Antibody recognition of the PDZ domain of SIPA1L3

The PDZ domain of human signal-induced proliferation-associated 1-like protein 3 (SIPA1L3) poses a problem of mixed chemistry. Along a strand, a helix and the neighbouring loops, nonpolar side chains lie among acidic and basic ones. An antibody must cover the nonpolar surface while compensating any charged group it removes from water.

Target sequence: DMTLRRNGLGQLGFHVKYDGTVAEVEDYGFAWQAGLRQGSRLVEICKVAVVTLTHDQMIDLLRTSVTVKVVIIPPFE

Starting antibody Fv: VH: QVQLQQSAAELARPGASVKMSCKASGYLFTMVAMHWVKQRPGQGLEWIGYIDPYNGKIEYNQNFKDKTTLTADKSSSTAYMQLNSLTSEDSAVYYCARDYFGIAFKYWGQGTLVTVSA VL: DIVLTQSPASLAVSLGQRATISCRASESINPGGGNFLNWFQQTPGQPPKLLIYGTSKLASGVPARFSGSGSGTDFSLNIHPMEEDDTAMYFCQQLDGNRSTFGGGTKLEIK

Backbone model:
């Protein structure tokens, strides 16, 4: 649903909890500009369903993929 | 919410070593580097270095390169700092801190007091 | 590494007045190159608390009476109006995504 860019330090502009919930988004960074908000839930990363990923696999995708595409559920209210 | 819980105060003699911990929660531990900072009583802050728990990359302040060893345990979401060859100059509070997207240290542990006395 | 020099070392300010703390860097701090100047507040027995990041951006939950400004090698933290809870140590920090340095600190108290 959105493609995330990396900043000059290779960072996507957000951090997640182990359950795929977005814990933190850089204020007005690339992820924020794409519409990502704290409390969003990642359901897919790079066309792979998050429920099928181990924590290590999710981290590998977020840390190493050149292009990171995610599908999210926005936060409640 | 991001929390950094540090280990208890240490009392040590000169020449000994101490190893302290910083347990992270509220985010994926291996996604973000962990920094360490020294503060002597009533004095300023001194950056020690960082470790990236994903790949083990470490950077040290040159002043601490021979003094400190940084490690991380992915399975327990815990970063460690060992201080070697302690002297009275090492008596300080030591903080772990996590950066905010490379801009600033937004999250800090509560600090671990190290007291070195004969 | 970039040396940060804070002034003054100690400052007393009356309630309701303006406090200004300076931080001077030994080299230019350029955010476009990934190098940032930040400000922290520290009360006794507590870890530092982020106030201002990237020169002038207010951290979440920090009152608008705190503000930051500057460029190049000269940076300032302003507190206006000064309140009782503002008695603390204040530090500037430089961070380039990797390495960091801190200023020597400024003790701020109510006159």
């Amino acid at each position: 649903d959105m493609t995330l860019r990396r900043n000059g330090l290779g960072q996507l502009g957000f951090h997640v909890k182990y359950d795929g919930t977005v814990a933190e988004v850089e204020d007005y960074g690339f992820a924020w500009q794409a519409g990502l908000r704290q409390g969003s839930r990642l359901v897919e990363i790079c066309k792979v369903a998050v429920v099928t990923l181990t924590h290590d696999q999710m981290i590998d995708l977020l840390r190493t993929s050149v292009t990171v595409k995610v599908v999210i559920i926005p936060p409640f209210e | 919410q991001v929390q950094l819980q540090q280990s208890a105060a240490e009392l040590a003699r000169p020449g000994a070593s101490v190893k302290m911990s910083c347990k992270a929660s509220g985010y994926l531990f291996t996604m973000v580097a962990m920094h360490w900072v020294k503060q002597r009583p009533g004095q300023g802050l001194e950056w020690i270095g960082y470790i990236d728990p994903y790949n083990g990359k470490i950077e040290y302040n040159q002043n601490f390169k021979d003094k400190t060893t940084l490690t991380a345990d992915k399975s327990s979401s815990t970063a460690y700092m060992q201080l070697n060859s302690l002297t009275s100059e090492d008596s300080a509070v030591y903080y772990c801190a996590r950066d905010y997207f490379g801009i600033a240290f937004k999250y800090w542990g509560q600090g671990t007091l190290v007291t070195v006395s004969a | 590494d970039i040396v940060l020099t804070q002034s003054p070392a100690s400052l007393a300010v009356s309630l309701g007045q303006r406090a200004t703390i300076s931080c001077r860097a030994s080299e230019s701090i350029n955010p476009g190159g990934g190098n940032f100047l930040n400000w922290f507040q520290q009360t006794p027995g507590q870890p530092p608390k982020l106030l201002i990041y990237g020169t002038s951006k207010l951290a979440s939950g920090v009152p608008a009476r705190f503000s930051g400004s500057g460029s190049g090698t000269d940076f300032s933290l302003n507190i206006h109006p000064m309140e009782e809870d503002d008695t603390a140590m204040y530090f500037c920090q430089q961070l380039d995504g990797n390495r960091s340095t801190f200023g020597g600190g400024t003790k701020l108290e109510i006159k």

All structures and binding effects here are computational predictions, with no experimental measurement behind them. Numbering runs sequentially along each chain and follows no antibody convention. Antibody residues carry the prefix VH or VL; residues without a prefix belong to the target. Each variant is made from, and compared with, the best design so far.

1. VH Y27F/L28I/D52N/Y100N: predicted binding deteriorates sharply against the starting design. Originally, VH Tyr27 grazes Val16 and Tyr18, while VH Leu28 pairs its backbone with Val16 and lies against Val16, Lys17, Tyr18 and Ile59. VH Asp52 forms a salt bridge with Arg63, and VH Tyr100 covers Glu24 and Glu26 and hydrogen-bonds to the Asp27 backbone. The variant has no reliable bound structure, so the lost charge and lost ring are only suspects.

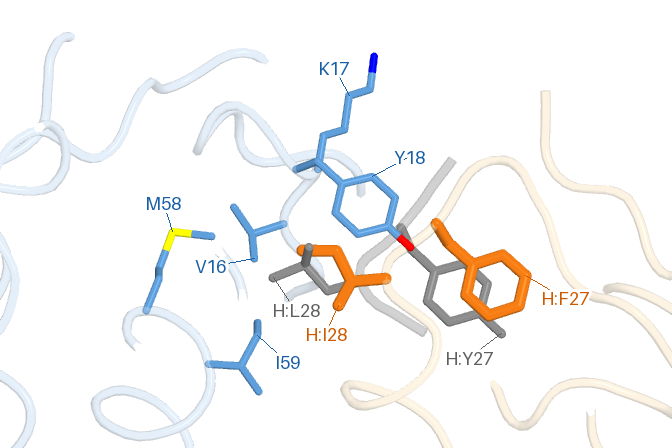
VH L28I and Y27F near Val16, Tyr18 and Ile59, with old side chains gray, new ones orange and target residues blue. In every panel, a dashed line is a polar contact in that particular model; a bond that most other predictions lack is treated as absent in the text.

2. For the VH V32T/Y54D/Y100H/Y107N variant, predicted affinity declines steeply. In the parent, VH Val32 touches His15, VH Tyr107 hydrogen-bonds to Glu24, and VH Tyr54 rests on Ile59, Arg63 and Thr64 while hydrogen-bonding to Asp60. Three interface tyrosines disappear together, and an aspartate near Asp60 could be repelled, but no dependable pose emerges to test either idea.

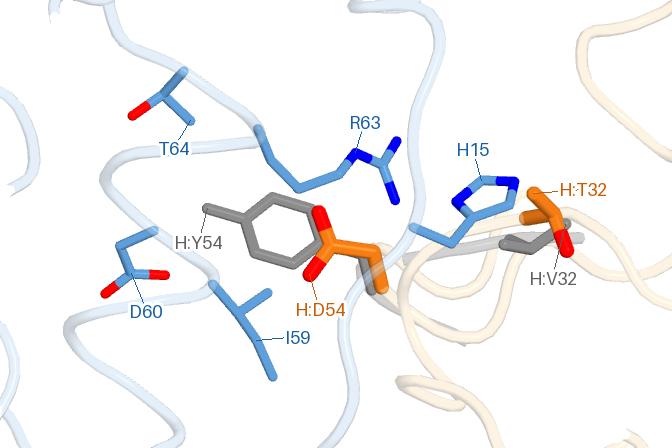
VH Y54D and V32T, overlaid on the earlier pose, with His15, Asp60 and Arg63.

3. The predicted effect of VH V32H/Y54H is a large drop in affinity. The binding mode is again unresolved. Histidine is bulkier than valine beside His15 and has less reach than tyrosine along the helix; either could be responsible.

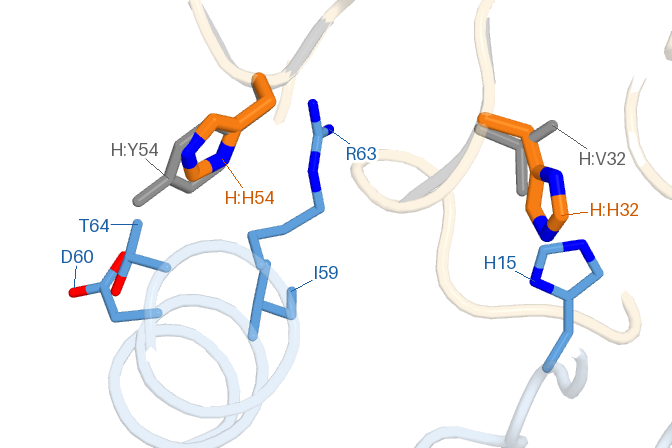
VH Y54H and V32H, superposed on the earlier pose, with His15, Ile59 and Asp60.

4. For VH V32I, the computed result is parity with the best design so far. Isoleucine contacts His15 just as valine does. The extra carbon finds no new partner, and valine stays.

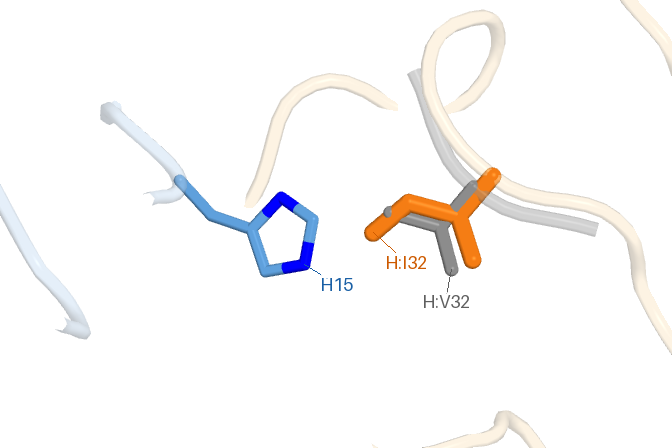
VH V32I beside His15.

5. The VH G26S variant's predicted affinity probably stays level. Glycine skirts Lys17 and Ala23, and serine only Lys17, as suits a position at the rim of the interface. The mutation is not kept.

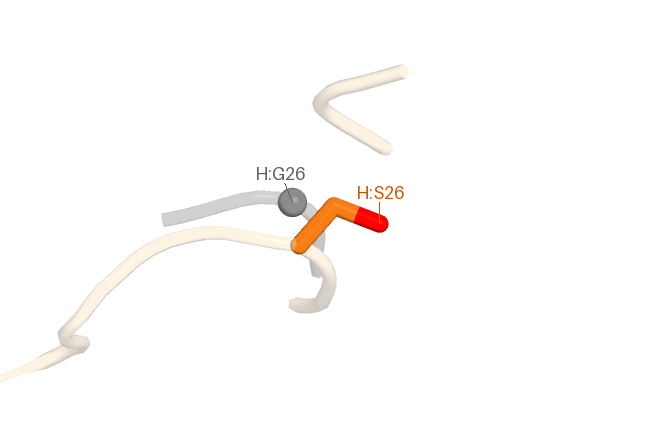
VH G26S, with no target residue near enough to be drawn.

6. VH D52E/F101V with VL Y53P/G97D: modelled binding deteriorates greatly. In the parent, VH Phe101 in CDR-H3 nestles among Gly13, Phe14, His15, Glu24, Val25 and Glu26, a space valine seems too small to fill. The variant also lengthens the partner of Arg63, removes the VL Tyr53 hydroxyl that bonds to Asp27, and places a charge near Leu9. Without a trustworthy pose, these effects cannot be separated.

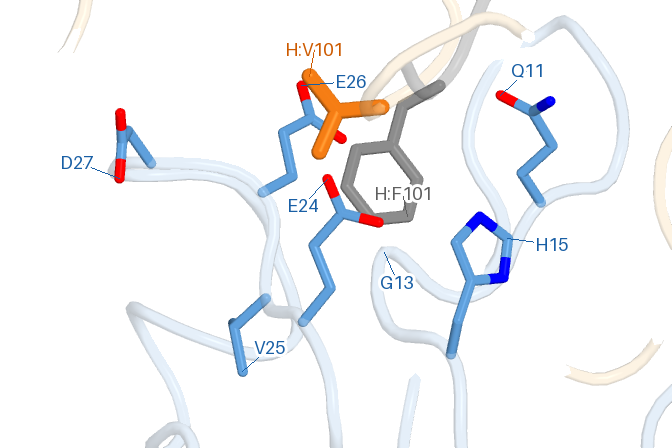
VH F101V, placed on the earlier pose, among Gly13, His15, Glu24, Val25 and Glu26.

7. For the VH T30R/I103R variant, predicted affinity improves. VH Arg30 keeps the threonine's contact with Ile59 and its backbone hydrogen bond to Arg63, and adds a salt bridge to Asp56. VH Arg103 pairs with Glu26, which isoleucine scarcely reached. Nearby, VH Asp99 gains a hydrogen bond to Gln11, while the VH Tyr100–Asp27 bond and the VH Lys106–Glu24 salt bridge lapse. Long cationic side chains appear to suit these carboxylates, although their separate shares are unknown. Both are carried forward.

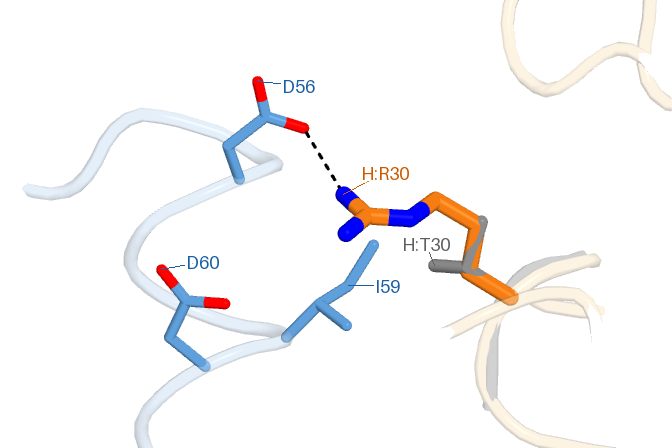
VH T30R with Asp56, Ile59 and Asp60.

8. The predicted effect of VH L28I is an improvement over the best design so far. In this background leucine contacts Val16, Lys17 and Tyr18; isoleucine keeps these and also reaches Ile59. Moving the branch to the β-carbon may give a better fit between strand and helix. The mutation is retained, and its presence in variant 1 shows how a group can conceal a favorable member.

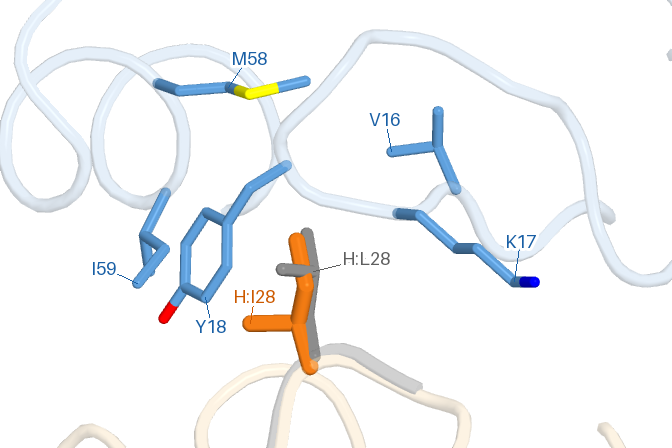
VH L28I among Val16, Lys17, Tyr18 and Ile59.

9. For VH D52Y/Y54W, the computed result is a large loss of binding. VH Tyr52 makes no lasting contact in place of the Arg63 salt bridge. VH Trp54 touches only Arg63, giving up Ile59, Thr64 and the hydrogen bond to Asp60. VH Arg30 and VH Met31 also lose helix contacts, suggesting that the larger rings disturb the seating of neighbouring loops.

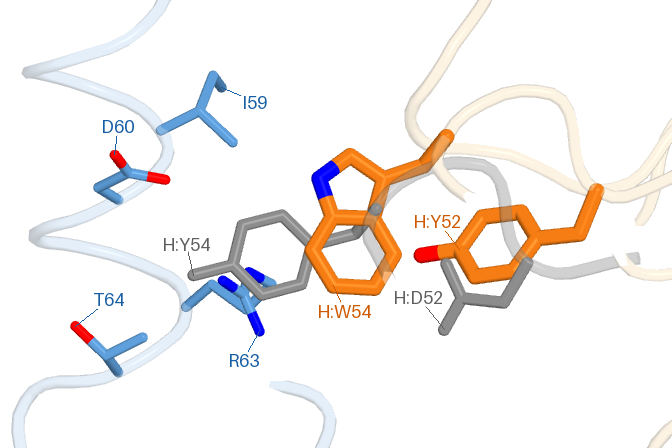
VH Y54W and D52Y with Ile59, Asp60, Arg63 and Thr64.

10. The VH R98V/Y107Q variant's predicted affinity probably sinks below that of the best design so far. Both original residues hold Glu24, arginine by a salt bridge and tyrosine by a hydrogen bond and packing. Neither replacement engages the target steadily. VH Lys106 and VH Tyr100 take up contact with Glu24, apparently without making good the loss.

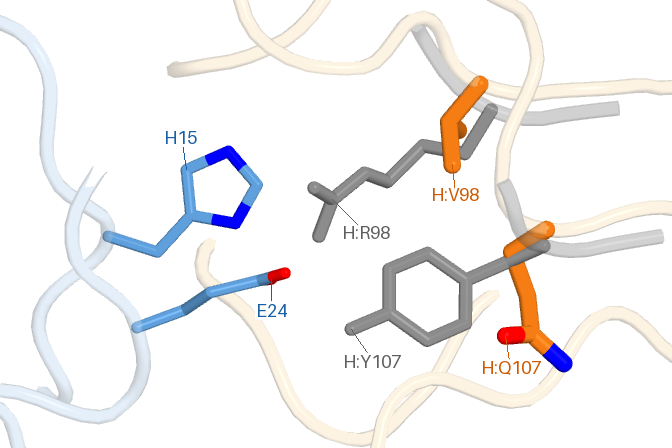
VH R98V and Y107Q near His15 and Glu24.

11. VH I28V: predicted binding deteriorates. Valine retains Lys17, Tyr18 and Ile59 but loses Val16. Since both residues are β-branched, side-chain length evidently matters as well as branching.

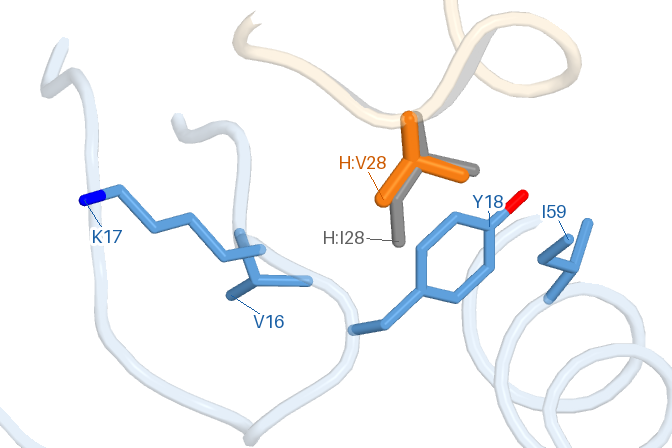
VH I28V with Val16, Lys17, Tyr18 and Ile59.

12. For VH R30T/M31E/D52Y with VL N98K, computed affinity declines markedly. VH Thr30 loses Asp56 and Ile59, and VH Tyr52 offers Arg63 a hydrogen bond in place of a salt bridge. VH Met31 had packed against Ile59, Leu62 and Arg63; glutamate leaves Leu62 and hydrogen-bonds to His15 and the Val16 backbone. VL position 98 has no stable contact either way. The new polar bonds plausibly fail to repay the lost ion pairs and the cost of desolvating a carboxylate.

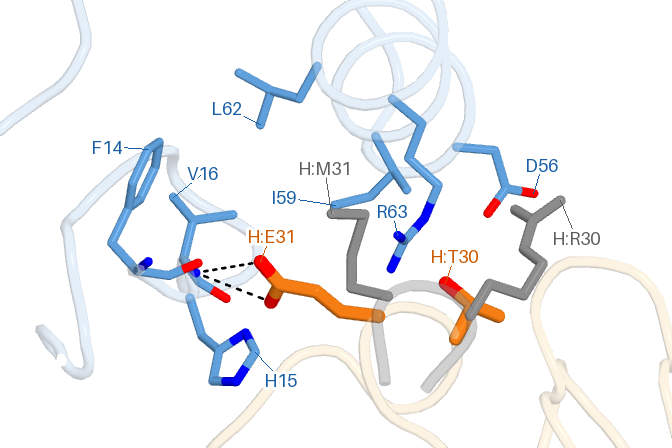
VH M31E and R30T with His15, Val16, Asp56, Ile59 and Leu62.

13. The predicted effect of VH R30T/G102T is a large decline. VH Thr30 keeps the backbone bond to Arg63 but gives up Asp56 and Ile59. VH Thr102 presses against Gln11, which glycine only brushed, and the VH Asp99–Gln11 bond disappears. The missing salt bridge is a likely contributor, though a branched residue may also strain CDR-H3.

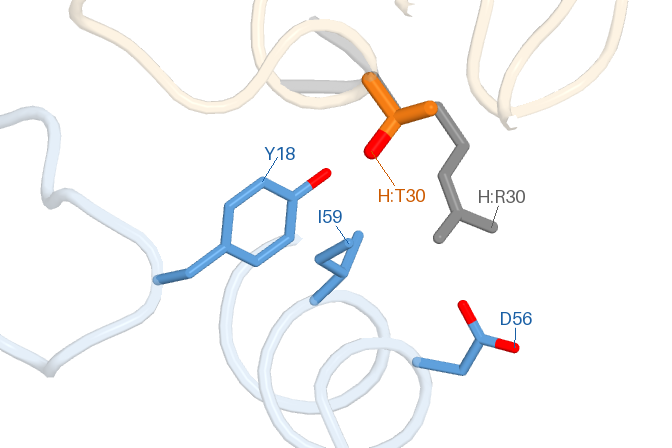
VH R30T with Tyr18, Asp56 and Ile59.

14. For VH Y54D/Y100D/G102S/Y107R, the modelled result is a severe loss of binding. No credible complex is obtained. Rings are removed from the helix and from Glu24, and the new aspartates would lie near Asp60 and the acidic Glu24–Asp27 stretch, where repulsion is plausible.

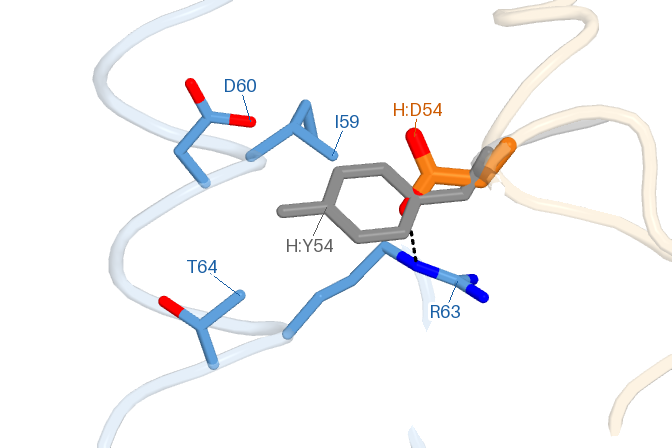
VH Y54D with Ile59, Asp60, Arg63 and Thr64.

15. With VH G102K and VL N35S/N98G/S100G, predicted affinity probably rises above that of the best design so far. VH Lys102 packs against Leu9 and Gln11, presumably through its methylene chain, where glycine offered almost nothing. VH Tyr100 regains Glu24, Glu26 and its bond to the Asp27 backbone, while the VH Asp99–Gln11 and VL Tyr53–Asp27 bonds are lost. The mutated VL positions make no persistent target contact before or after, but could act indirectly, so lysine cannot take sole credit. All four mutations are carried forward.

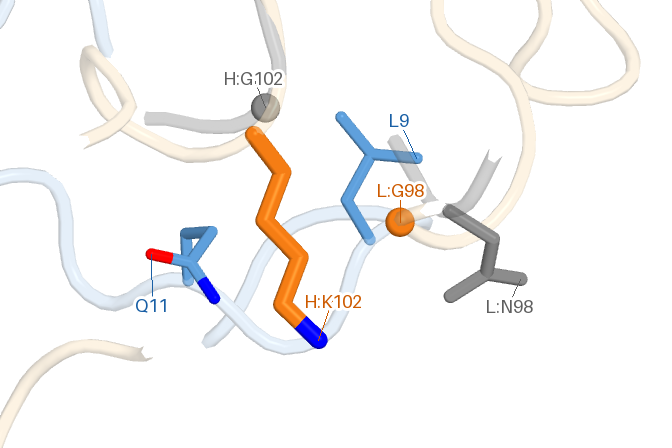
VH G102K and VL N98G, with Leu9 and Gln11.

16. VH Y54L with VL F36W: predicted binding deteriorates sharply. VH Leu54 retains only Arg63 from the tyrosine's helix contacts, and VL Trp36 loses the phenylalanine's contact with Leu9. The VH Asp52 salt bridge and the VH Arg30 backbone bond to Arg63 also vanish, hinting that the tyrosine helps position its neighbours.

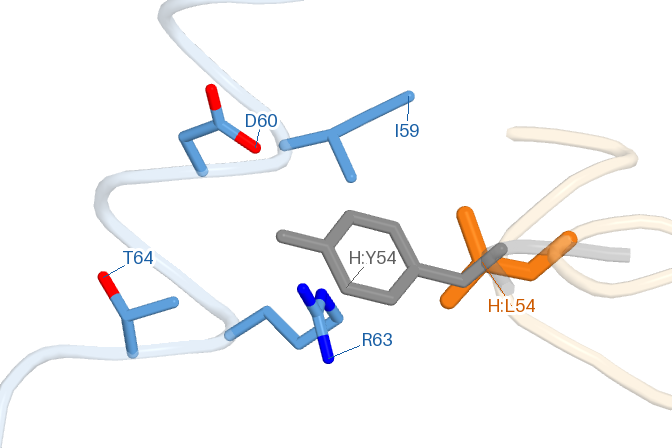
VH Y54L with Ile59, Asp60, Arg63 and Thr64.

17. For VH G26P/I28L/Y54L with VL Y53E, computed affinity declines greatly. VH Pro26 gains contact with Lys17, and VH Leu28 gains a backbone bond to Val16 but leaves Ile59. VL Glu53 loses the tyrosine's marginal contact with Asp27. VH Leu54 again touches only Arg63, and the same neighbouring bonds fail as in variant 16. This recurrence implicates VH Y54L without isolating it.

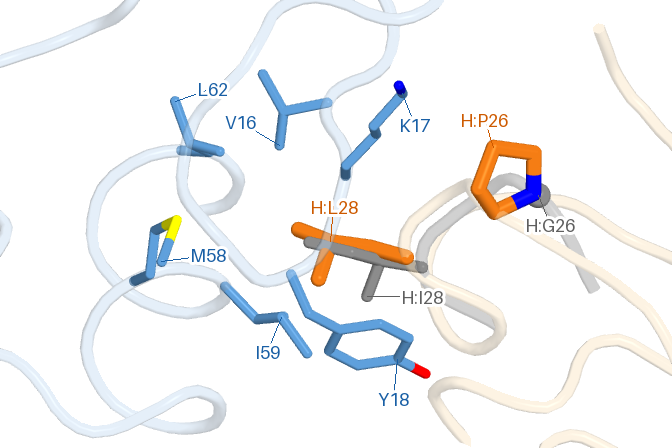
VH I28L and G26P with Val16, Lys17, Tyr18 and Ile59.

18. The predicted effect of VH I28L/R30T is a decline from the best design so far. VH Leu28 keeps the isoleucine's partners and adds Met58 and a backbone bond to Val16. VH Thr30 keeps Ile59 and Arg63 but loses the Asp56 salt bridge. That loss may outweigh the gains, yet contacts alone do not explain the preference for isoleucine seen in variant 8.

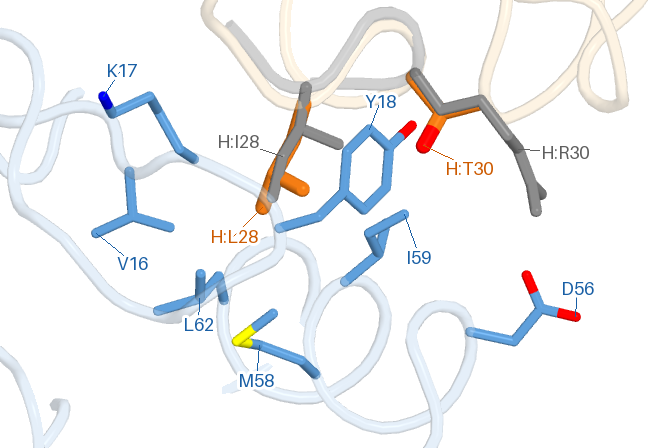
VH I28L and R30T with Val16, Asp56, Met58 and Ile59.

The best design overall is variant 15, carrying VH L28I/T30R/G102K/I103R and VL N35S/N98G/S100G. It is predicted to bind far better than the starting antibody, with a confidently modelled interface.

Final sequence: VH: QVQLQQSAAELARPGASVKMSCKASGYIFRMVAMHWVKQRPGQGLEWIGYIDPYNGKIEYNQNFKDKTTLTADKSSSTAYMQLNSLTSEDSAVYYCARDYFKRAFKYWGQGTLVTVSA VL: DIVLTQSPASLAVSLGQRATISCRASESINPGGGSFLNWFQQTPGQPPKLLIYGTSKLASGVPARFSGSGSGTDFSLNIHPMEEDDTAMYFCQQLDGGRGTFGGGTKLEIK

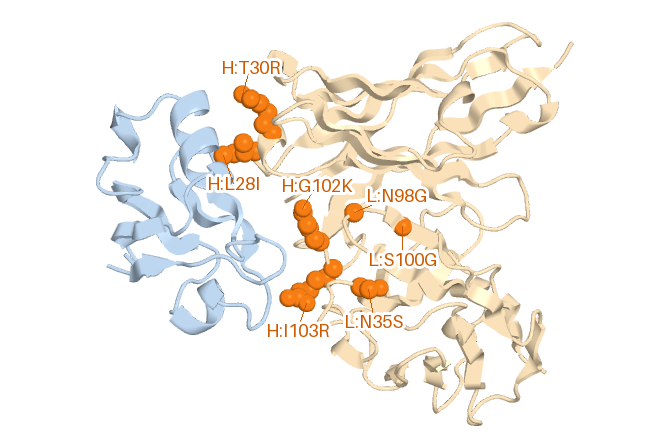
The final complex, with the target pale blue, the antibody pale orange and side chains that differ from the start as orange spheres.

The predictions favor a nonpolar centre bordered by complementary charges. Between strand and helix, they favor VH Ile28 over leucine or valine, with VH Met31 against Ile59 and Leu62, and either valine or isoleucine at VH 32 against His15. On the helix, they favor VH Arg30 for Asp56, VH Asp52 for Arg63, and VH Tyr54, which combines packing with a hydrogen bond to Asp60. In CDR-H3, they favor VH Phe101 beside His15 and Val25, VH Arg98 and VH Tyr107 for Glu24, VH Tyr100 and VH Arg103 for Glu26, and VH Lys102 along Leu9 and Gln11, with VL Phe36 also covering Leu9.

Only VH 28, 32 and 26 are varied alone, so the other preferences rest on grouped mutations and modelled contacts. Within that limit, the predictions argue against replacing the interface aromatics, especially VH Tyr54, against breaking the salt bridges to Glu24, Asp56 and Arg63, and against bringing carboxylates toward the target's acidic patches.